# Reshaping a nanobody against a Clostridium TrkA-N domain protein

Target sequence: MYNAIIGTGIFTKLLIENFIESNKNIILISNKDDLEKFKNDTSIIKKSLDIKNSKLIRYEILSKNYSKTIIYTDNDMLTLMLAESLKDIDNIYAIFNSKSINKLVTSNCNCLFIDEIFKKYFNEEIL

Starting nanobody: EVQLVESGGGVVQPGGSLRLSCAASGSISSDNVMAWYRQAPGKQRELVALIFFTGSTGSADSVKGRFTISRVNAKDTVYLQMNSLRPEDTALYYCYMFQLAGGDYYEYWGQGTLVTVSS

Backbone model:
């Protein structure tokens, strides 16, 4: 059973490492140019799809039985558009770089906000 | 290519109302989100409200219950109804569009319309 990562961003290599270290199977789904940056990550399956086509991504997710689907791109609006198109599907997780989006997404979203996590950790561990 | 033109800004007293409009023209796909951002002097630009082509909306906590975003897709126009205005709502309000088209994404900004809430 596979977990899907849709898109790429600064933390994608860390996400991949965490899945591999947890003995979880992953498929990285992104545009061909994005996947080129991961050509040396030979332990993962890579699939070229146009992630800027939300209907194509929705079809992929509906036609496959991924355990978890993680949406993480270098553009929070693209992440939001993809998450909105998949909002009726279970086990969809969206990772955003900025907290400013979280107030605008529904309170029931499986969403992670990188800057909010850093701020919370900084306040608890350093301040 | 898309152009966004805002209108409806002005000066109002606290507790007053304004309705902002943003007309989009050009090559507009049905796979888009339109939004209002605002920027007060000396502050970072912040997202106020957004609306997907499907009609789904979101808004910042600071404006929930007071501001309502809406759109008329046949006109490619988005509106921001601003009620119970406060001095802290004073800002330059920008229309924004993000759209997916032709295997890419595109972002567009309007020039802004000024809203001043003065006591």
């Amino acid at each position: 059973m596979y977990n899907a990562i849709i898109g790429t961003g600064i933390f994608t290599k860390l996400l991949i490492e965490n899945f591999i270290e947890s003995n979880k199977n992953i498929i990285l789904i992104s545009n061909k140019d994005d996947l080129e940056k991961f050509k040396n990550d030979t332990s993962i399956i890579k699939k070229s799809l146009d992630i800027k086509n939300s209907k194509l991504i929705r079809y992929e997710i509906l036609s496959k039985n991924y355990s978890k689907t993680i949406i993480y791109t270098d553009n929070d609006m693209l992440t939001l558009m993809l998450a909105e198109s998949l909002k009726d599907i279970d086990n969809i997780y969206a990772i955003f770089n900025s907290k400013s989006i979280n107030k605008l997404v529904t309170s029931n979203c499986n969403c992670l906000f990188i800057d909010e996590i850093f701020k919370k950790y900084f306040n608890e561990e350093i301040l | 290519e898309v152009q966004l033109v805002e209108s409806g800004g002005g000066v109002v007293q606290p507790g007053g109302s304004l309705r902002l409009s943003c007309a989009a023209s050009g090559s507009i796909s049905s796979d888009n989100v339109m939004a209002w951002y605002r920027q007060a002097p000396g502050k970072q630009r912040e997202l106020v409200a957004l609306i997907f082509f499907t009609g789904s909306t979101g808004s910042a906590d600071s404006v929930k219950g007071r501001f309502t975003i809406s759109r008329v897709n046949a006109k490619d126009t988005v509106y921001l109804q601003m009620n119970s205005l406060r001095p802290e709502d004073t800002a330059l309000y920008y229309c924004y569009m993000f759209q997916l088209a032709g295997g890419d994404y595109y972002e567009y900004w309007g020039q802004g319309t000024l809203v001043t809430v003065s006591s």

The target is a TrkA-N domain-containing protein from Clostridium. The nanobody starts on a largely helical surface, where the target's hydrophobic M77, L78, L80 and M81 are bordered by polar K52, S54, N75 and E84. Numbering runs sequentially along each chain, without an antibody scheme. All structures and binding effects here come from computation, not laboratory measurement.

Each candidate modifies the current lead and is compared with it. Replacements are always in the binder.

## L50F, Y96S and D104L

L50 in CDR2 grazes target L80. In CDR3, Y96 rests on target M77 and D104 forms a salt bridge with target K52. What do these replacements do to predicted binding?

Result: It strengthens, and this candidate becomes the current lead.

F50 packs against target M77 and L104, S96 makes no steady contact, and binder L104 lies against target N53. Binder G103 gains a backbone hydrogen bond with target S54, while D31 loses its bond to that serine. CDR3 may be seated better, but no single replacement can take the credit.

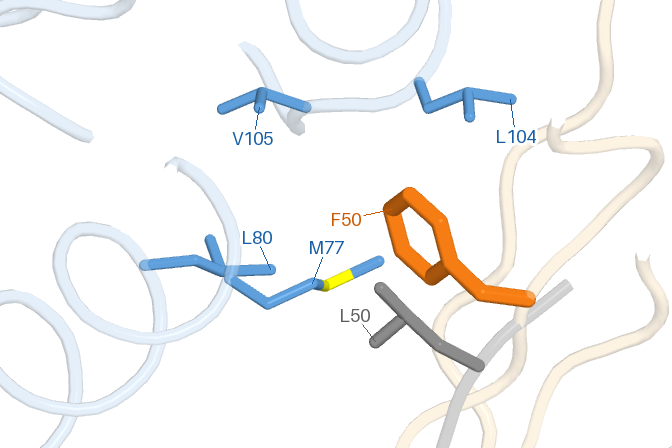
L50F beside target M77, L80, L104 and V105, with the old side chain gray, the new one orange and target residues blue. Throughout, dashed lines are the polar contacts of just the one model drawn; the discussion ignores those that don't recur across predictions.

## E107P

E107 in CDR3 only brushes target N75. Is proline a predicted upgrade or downgrade?

Result: A large downgrade.

P107 has no steady contact, the pose shifts, and binder G103 loses its backbone bond with target S54. Proline restricts the backbone and lacks an amide hydrogen, so it may distort the loop.

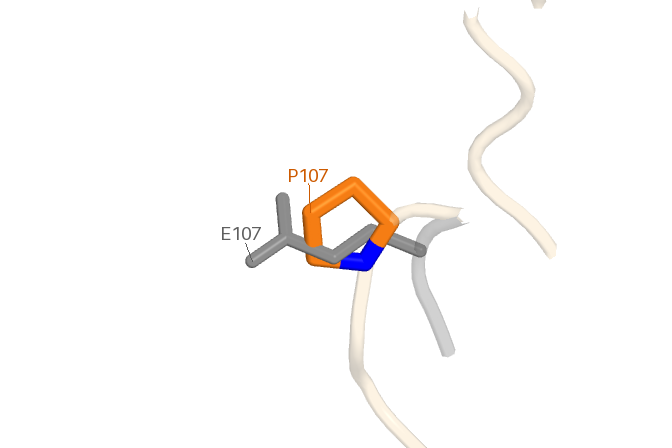
E107P, with the earlier binder overlaid on this candidate's pose and no target residue near enough to draw.

## F98W

F98 in CDR3 packs against target M77. Which way does tryptophan move predicted affinity?

Result: Sharply downward.

W98 reaches target K52, N75, M77 and L78, but binder L100 leaves target M81 and Y105 loses its hydrogen bond to target N75. The larger ring probably displaces its neighbors from productive positions.

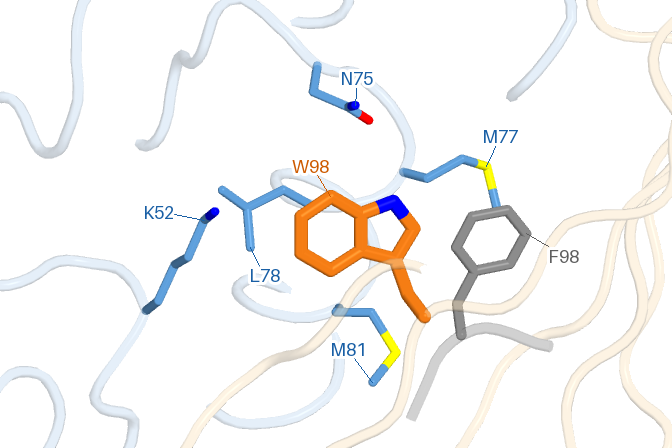
F98W with target K52, N75, M77, L78 and M81.

## G103Y

G103 in CDR3 hydrogen-bonds to target S54 through its backbone. Briefly: tyrosine here, and predicted binding?

Result: It is impaired.

Y103 keeps those bonds and adds packing on target K55, so the contacts don't explain the decline. The loop may prefer a backbone shape that comes most easily to glycine.

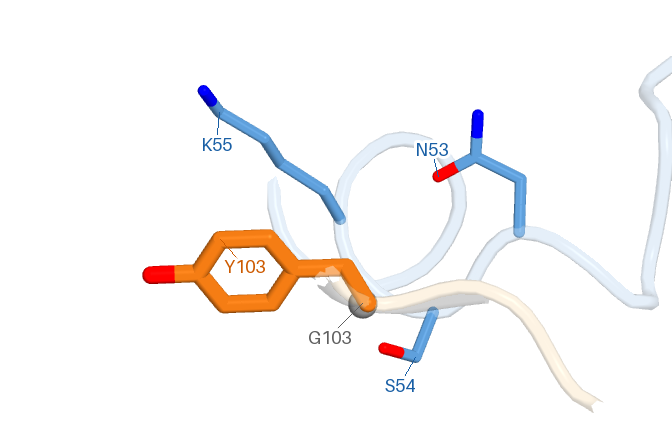
G103Y with target N53, S54 and K55.

## L100S

L100 in CDR3 lies against target S54 and M81. How does modelled binding shift, if at all, with serine?

Result: It shifts far downward.

The model cannot place this binder with confidence. Small, polar serine presumably fails to cover the methionine as leucine does.

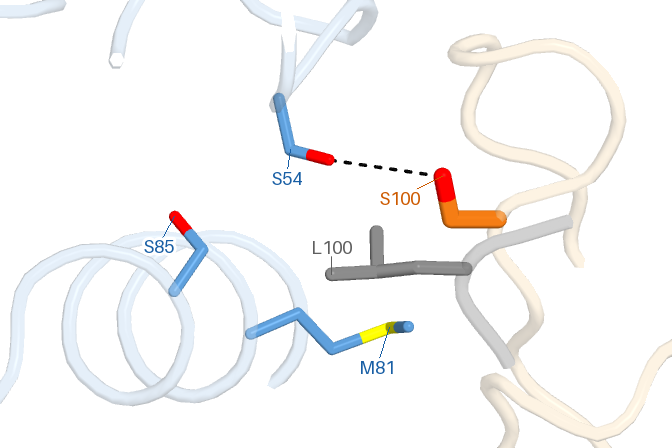
L100S with target S54, M81 and S85.

## F98N, G103N and L104R

Within CDR3, F98 contacts target M77, G103 bonds to target S54, and L104 rests on target N53. What is the impact on predicted binding strength?

Result: It falls steeply.

No reliable pose emerges. Losing the aromatic ring or bringing arginine near the target's lysines could each hurt, but their effects cannot be separated here.

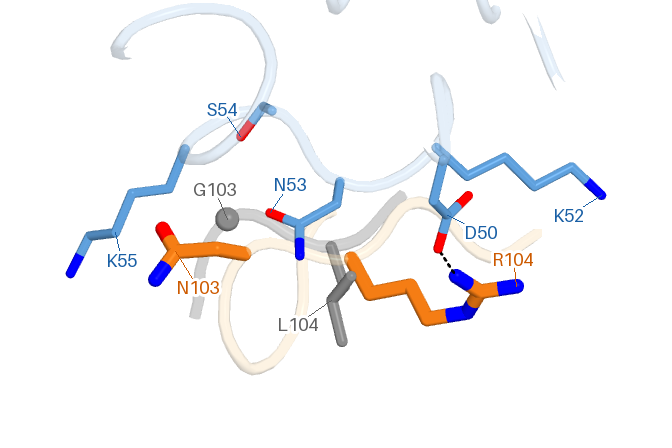
G103N and L104R with target D50, K52, N53, S54 and K55.

## G103N

Now only G103 changes, the residue whose backbone pairs with target S54. Is asparagine expected to be an upgrade or a downgrade?

Result: A downgrade.

Like tyrosine, N103 preserves the bonds and touches target K55. Two quite different side chains both lose ground, which points toward a backbone preference for glycine.

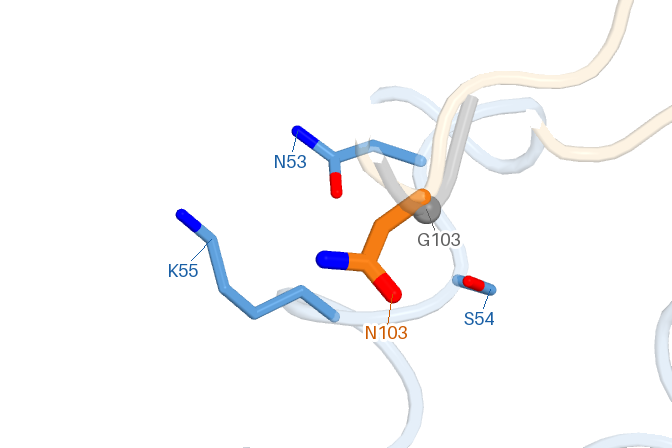
G103N with target N53, S54 and K55.

## F50L

F50 in CDR2 packs against target M77 and L104. In which direction does restoring leucine send predicted affinity?

Result: Upward, making this the current lead, with Y96S and D104L retained.

L50 covers the same target residues. Binder E107 gains a hydrogen bond to target N75, while L47 leaves target M77. Leucine may simply fit this hydrophobic patch more comfortably, and the earlier gain evidently did not need phenylalanine.

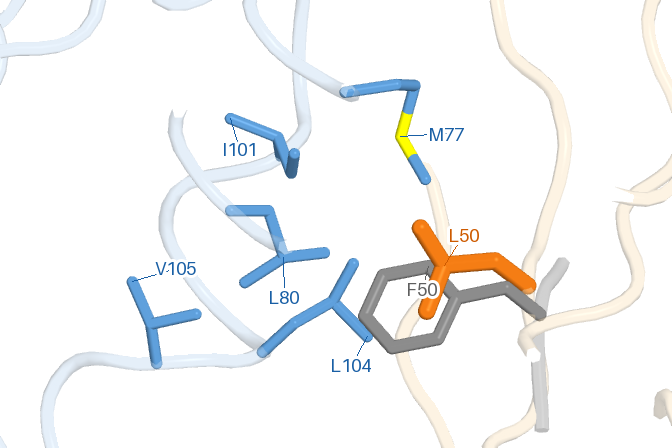
F50L with target M77, L80, I101, L104 and V105.

## L50F, G102T and G103E

L50 sits on target M77 and L104. In CDR3, G102 skims target K55 and G103 bonds to target S54. The effect on modelled binding, in brief?

Result: It is badly impaired.

The pose becomes uncertain. Phenylalanine at 50 and side chains at 103 have each been unfavorable already, so threonine's share is unknown.

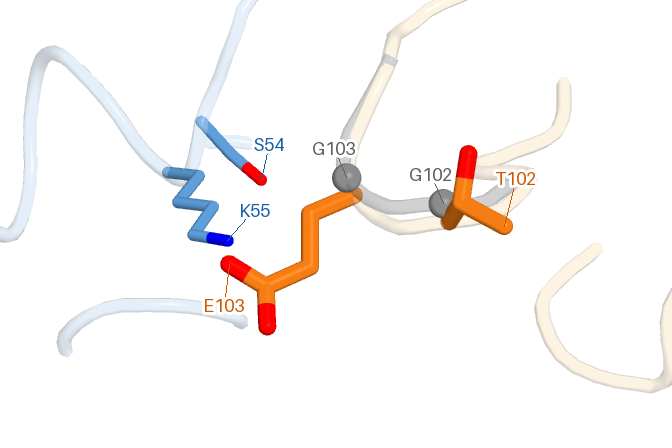
G102T and G103E with target S54 and K55.

## T57I, S59T and Y105R

In CDR2, T57 grazes target L104, and S59 grazes target K103 and L104. Y105 in CDR3 packs against target K52, M77, L78 and M81, and hydrogen-bonds to N75 and the K52 backbone. How does predicted binding shift, if at all?

Result: It drops a long way.

There is no dependable pose. Y105R is the likeliest cause, since it removes a well-packed ring and brings positive charge toward target K52, though it is not tested alone.

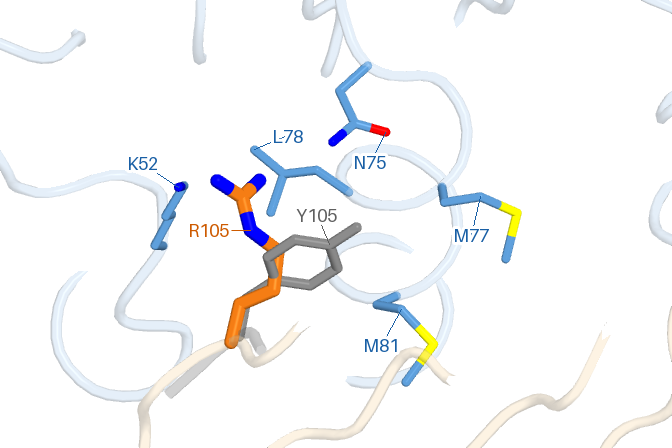
Y105R overlaid on the current lead's pose, with target K52, N75, M77, L78 and M81.

## L100I, G102S and L104D

Along CDR3, L100 contacts target S54 and M81, G102 brushes target K55, and L104 contacts target N53. What happens to computed binding strength?

Result: It decreases greatly.

I100 keeps M81 but loses S54, and S102 still only brushes K55. D104 lands near target D50 instead of recovering its salt bridge. Charge repulsion and poorer packing may both contribute.

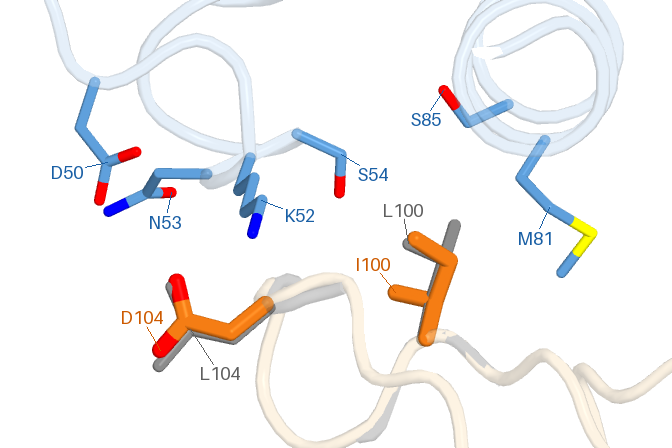
L100I and L104D with target D50, K52, N53, S54, M81 and S85.

## F52Y, G58W and Y105Q

In CDR2, F52 packs on target L80 and E84, and G58 is just in reach of target L104. Y105 spans the target's K52, N75 and hydrophobic patch. A predicted upgrade or downgrade?

Result: A major downgrade.

The binder adopts a different pose, with Y52 on target L80 and M81, W58 on target E84 and T106, and Q105 bonded to target S100. Losing the tyrosine anchor, adding bulk at 58, or both could explain the move.

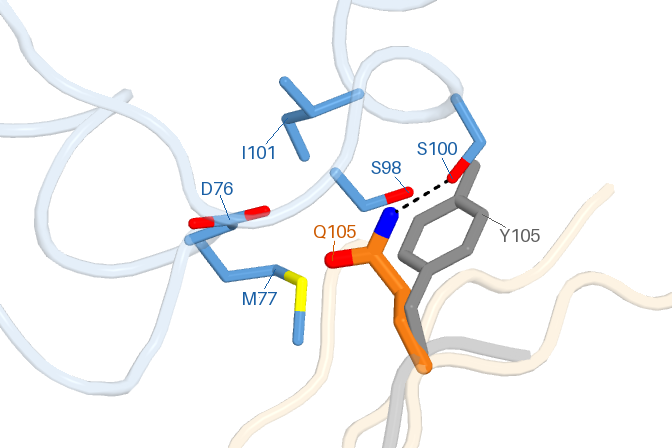
Y105Q with target D76, M77, S98, S100 and I101, the earlier binder overlaid on this candidate's pose.

## Q99E, L100W and L104T

In CDR3, Q99 grazes target M81, L100 packs on target S54 and M81, and L104 on target N53. Which way does predicted affinity go?

Result: Neither way to any real degree, and the current lead stays.

W100 keeps leucine's partners, adds target K52 and L82, and hydrogen-bonds to the M81 backbone. E99 and T104 make only glancing contact, while binder Y105 loses its hold on target N75 and M77. The gains and losses may cancel.

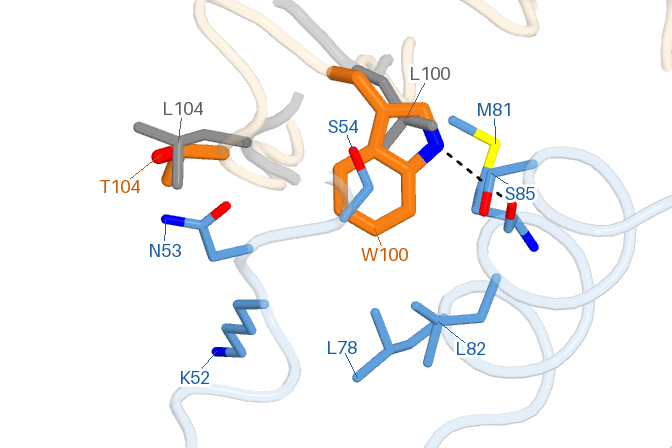
L100W and L104T with target K52, N53, S54, L78, M81, L82 and S85.

## G58Y, L104E and Y105I

G58 in CDR2 barely reaches target L104. In CDR3, binder L104 rests on target N53, and Y105 nestles among target K52, N75, M77, L78 and M81. In short, what is expected for binding?

Result: Severe impairment.

The binder docks differently, with Y58 on target E84 and T106, I105 on target S100 and I101, and E104 grazing target S100. Again a bulky residue at 58 accompanies the loss of Y105, so either might be responsible.

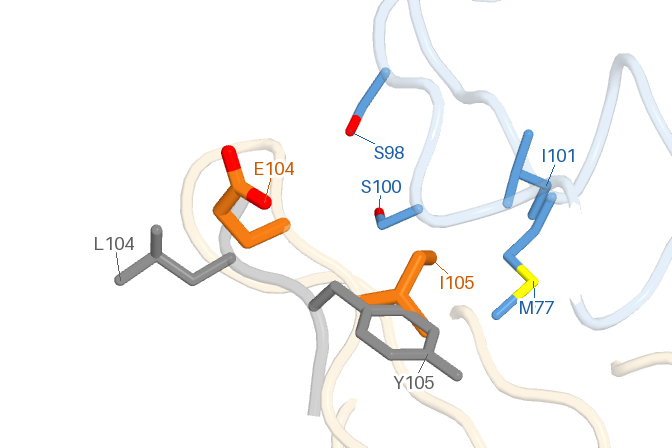
Y105I and L104E with target M77, S98, S100 and I101, the earlier binder overlaid on this candidate's pose.

## L104G

Binder L104 in CDR3 packs against target N53. Does removing its side chain shift modelled binding?

Result: It shifts downward.

G104 only skims target K52. The pose moves, and binder L100 and G103 lose their packing and backbone pairing, respectively, with target S54. A side chain at 104 seems to help hold the loop in place.

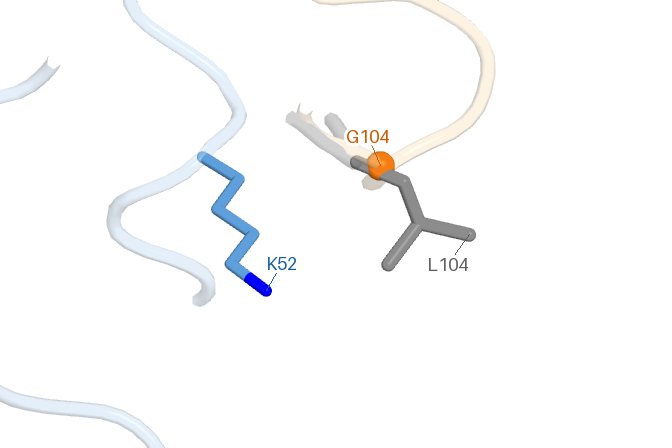
L104G with target K52, the earlier binder overlaid on this candidate's pose.

## G103I

G103 supplies CDR3's backbone bonds to target S54. How does isoleucine affect predicted binding strength?

Result: It weakens drastically.

The model finds no convincing pose. Isoleucine branches right beside the backbone, so it may resist the required loop shape more than tyrosine or asparagine does.

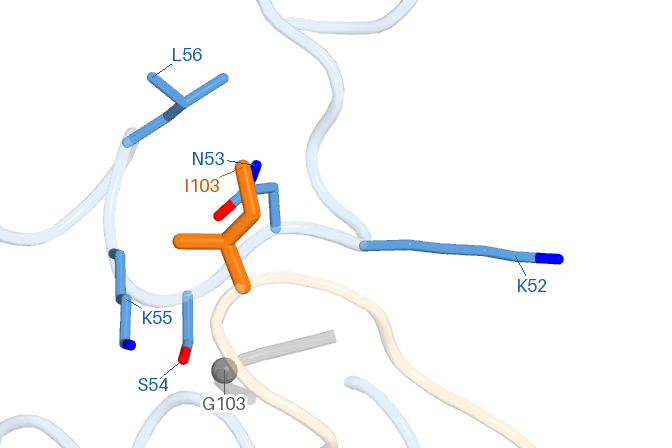
G103I overlaid on the current lead's pose, with target K52, N53, S54, K55 and L56.

## G103Y with leucine at 50

G103 still pairs with target S54, but the current lead now has L50 instead of F50. Is tyrosine a predicted upgrade or downgrade in this setting?

Result: A downgrade.

Y103 again keeps the bonds and packs on target K55. The preference for glycine holds with either residue at 50.

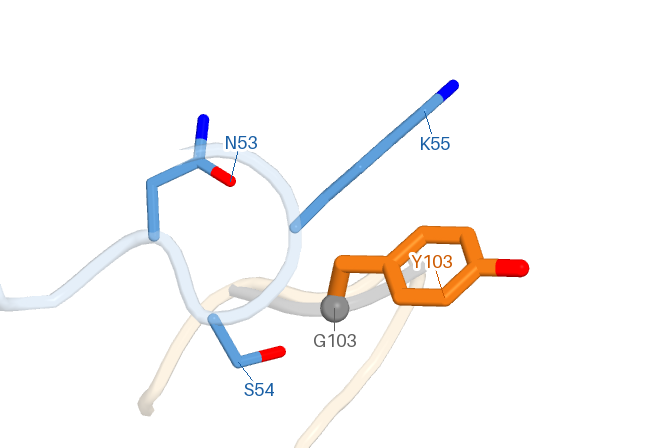
G103Y with target N53, S54 and K55.

## G102Q

G102 in CDR3 lightly touches target K55. Where does glutamine take predicted affinity?

Result: It remains about the same, and the current lead stays.

Q102 also just brushes K55. Unlike its neighbor, this position appears to have room for a side chain.

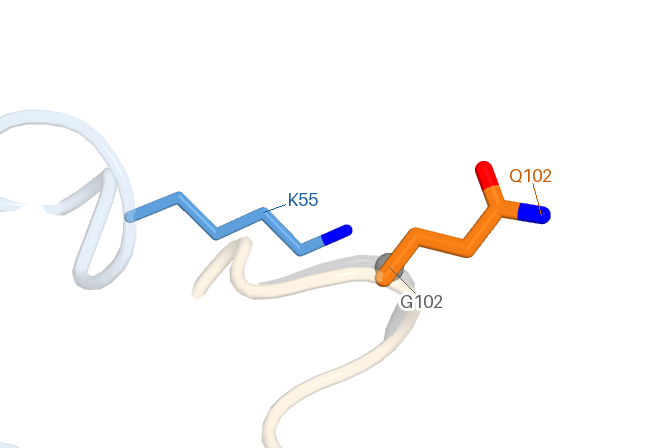
G102Q with target K55.

## The best design

The best design comes from the F50L candidate and differs from the start only by Y96S and D104L. Its predicted binding is far better than the starting nanobody's, and its interface is modelled with confidence.

Final sequence: EVQLVESGGGVVQPGGSLRLSCAASGSISSDNVMAWYRQAPGKQRELVALIFFTGSTGSADSVKGRFTISRVNAKDTVYLQMNSLRPEDTALYYCSMFQLAGGLYYEYWGQGTLVTVSS

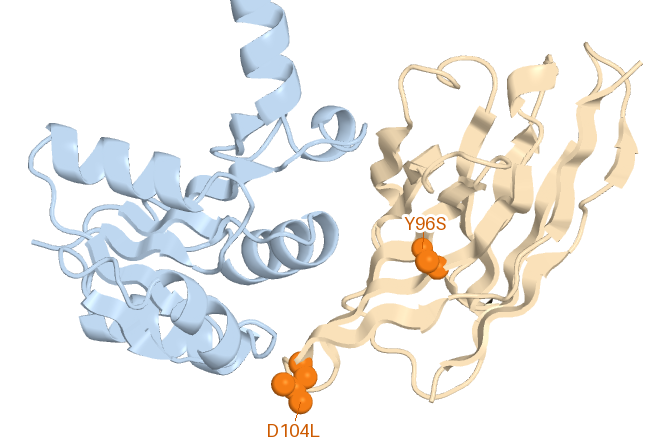
The final complex, with the target pale blue, the binder pale orange and side chains that differ from the start as orange spheres.

## What this target wants

The predictions favor hydrophobic cover over target M77, L78, L80, M81 and L104, supplied by binder V33, L50, F52, F98, L100 and Y105. Size matters: leucine beats phenylalanine at 50, and phenylalanine beats tryptophan at 98. Position 100 appears to need a substantial hydrophobic side chain, with tryptophan tolerated in one combination. Serine at 96 and leucine at 104 are favored as a pair.

Along the polar rim, the predictions favor glycine at binder 103, pairing with target S54, and both Y105 and E107 bonding to target N75. Y105 combines packing with hydrogen bonding, and every candidate replacing it fares much worse, though always with other changes.

They argue against side chains at 103, serine at 100, glycine at 104 and proline at 107. Charge at 104 and bulk at 58 are also suspect, but only from combined replacements. Extra contacts alone are a poor guide: what seems to count is keeping CDR3 seated along target K52 to S54.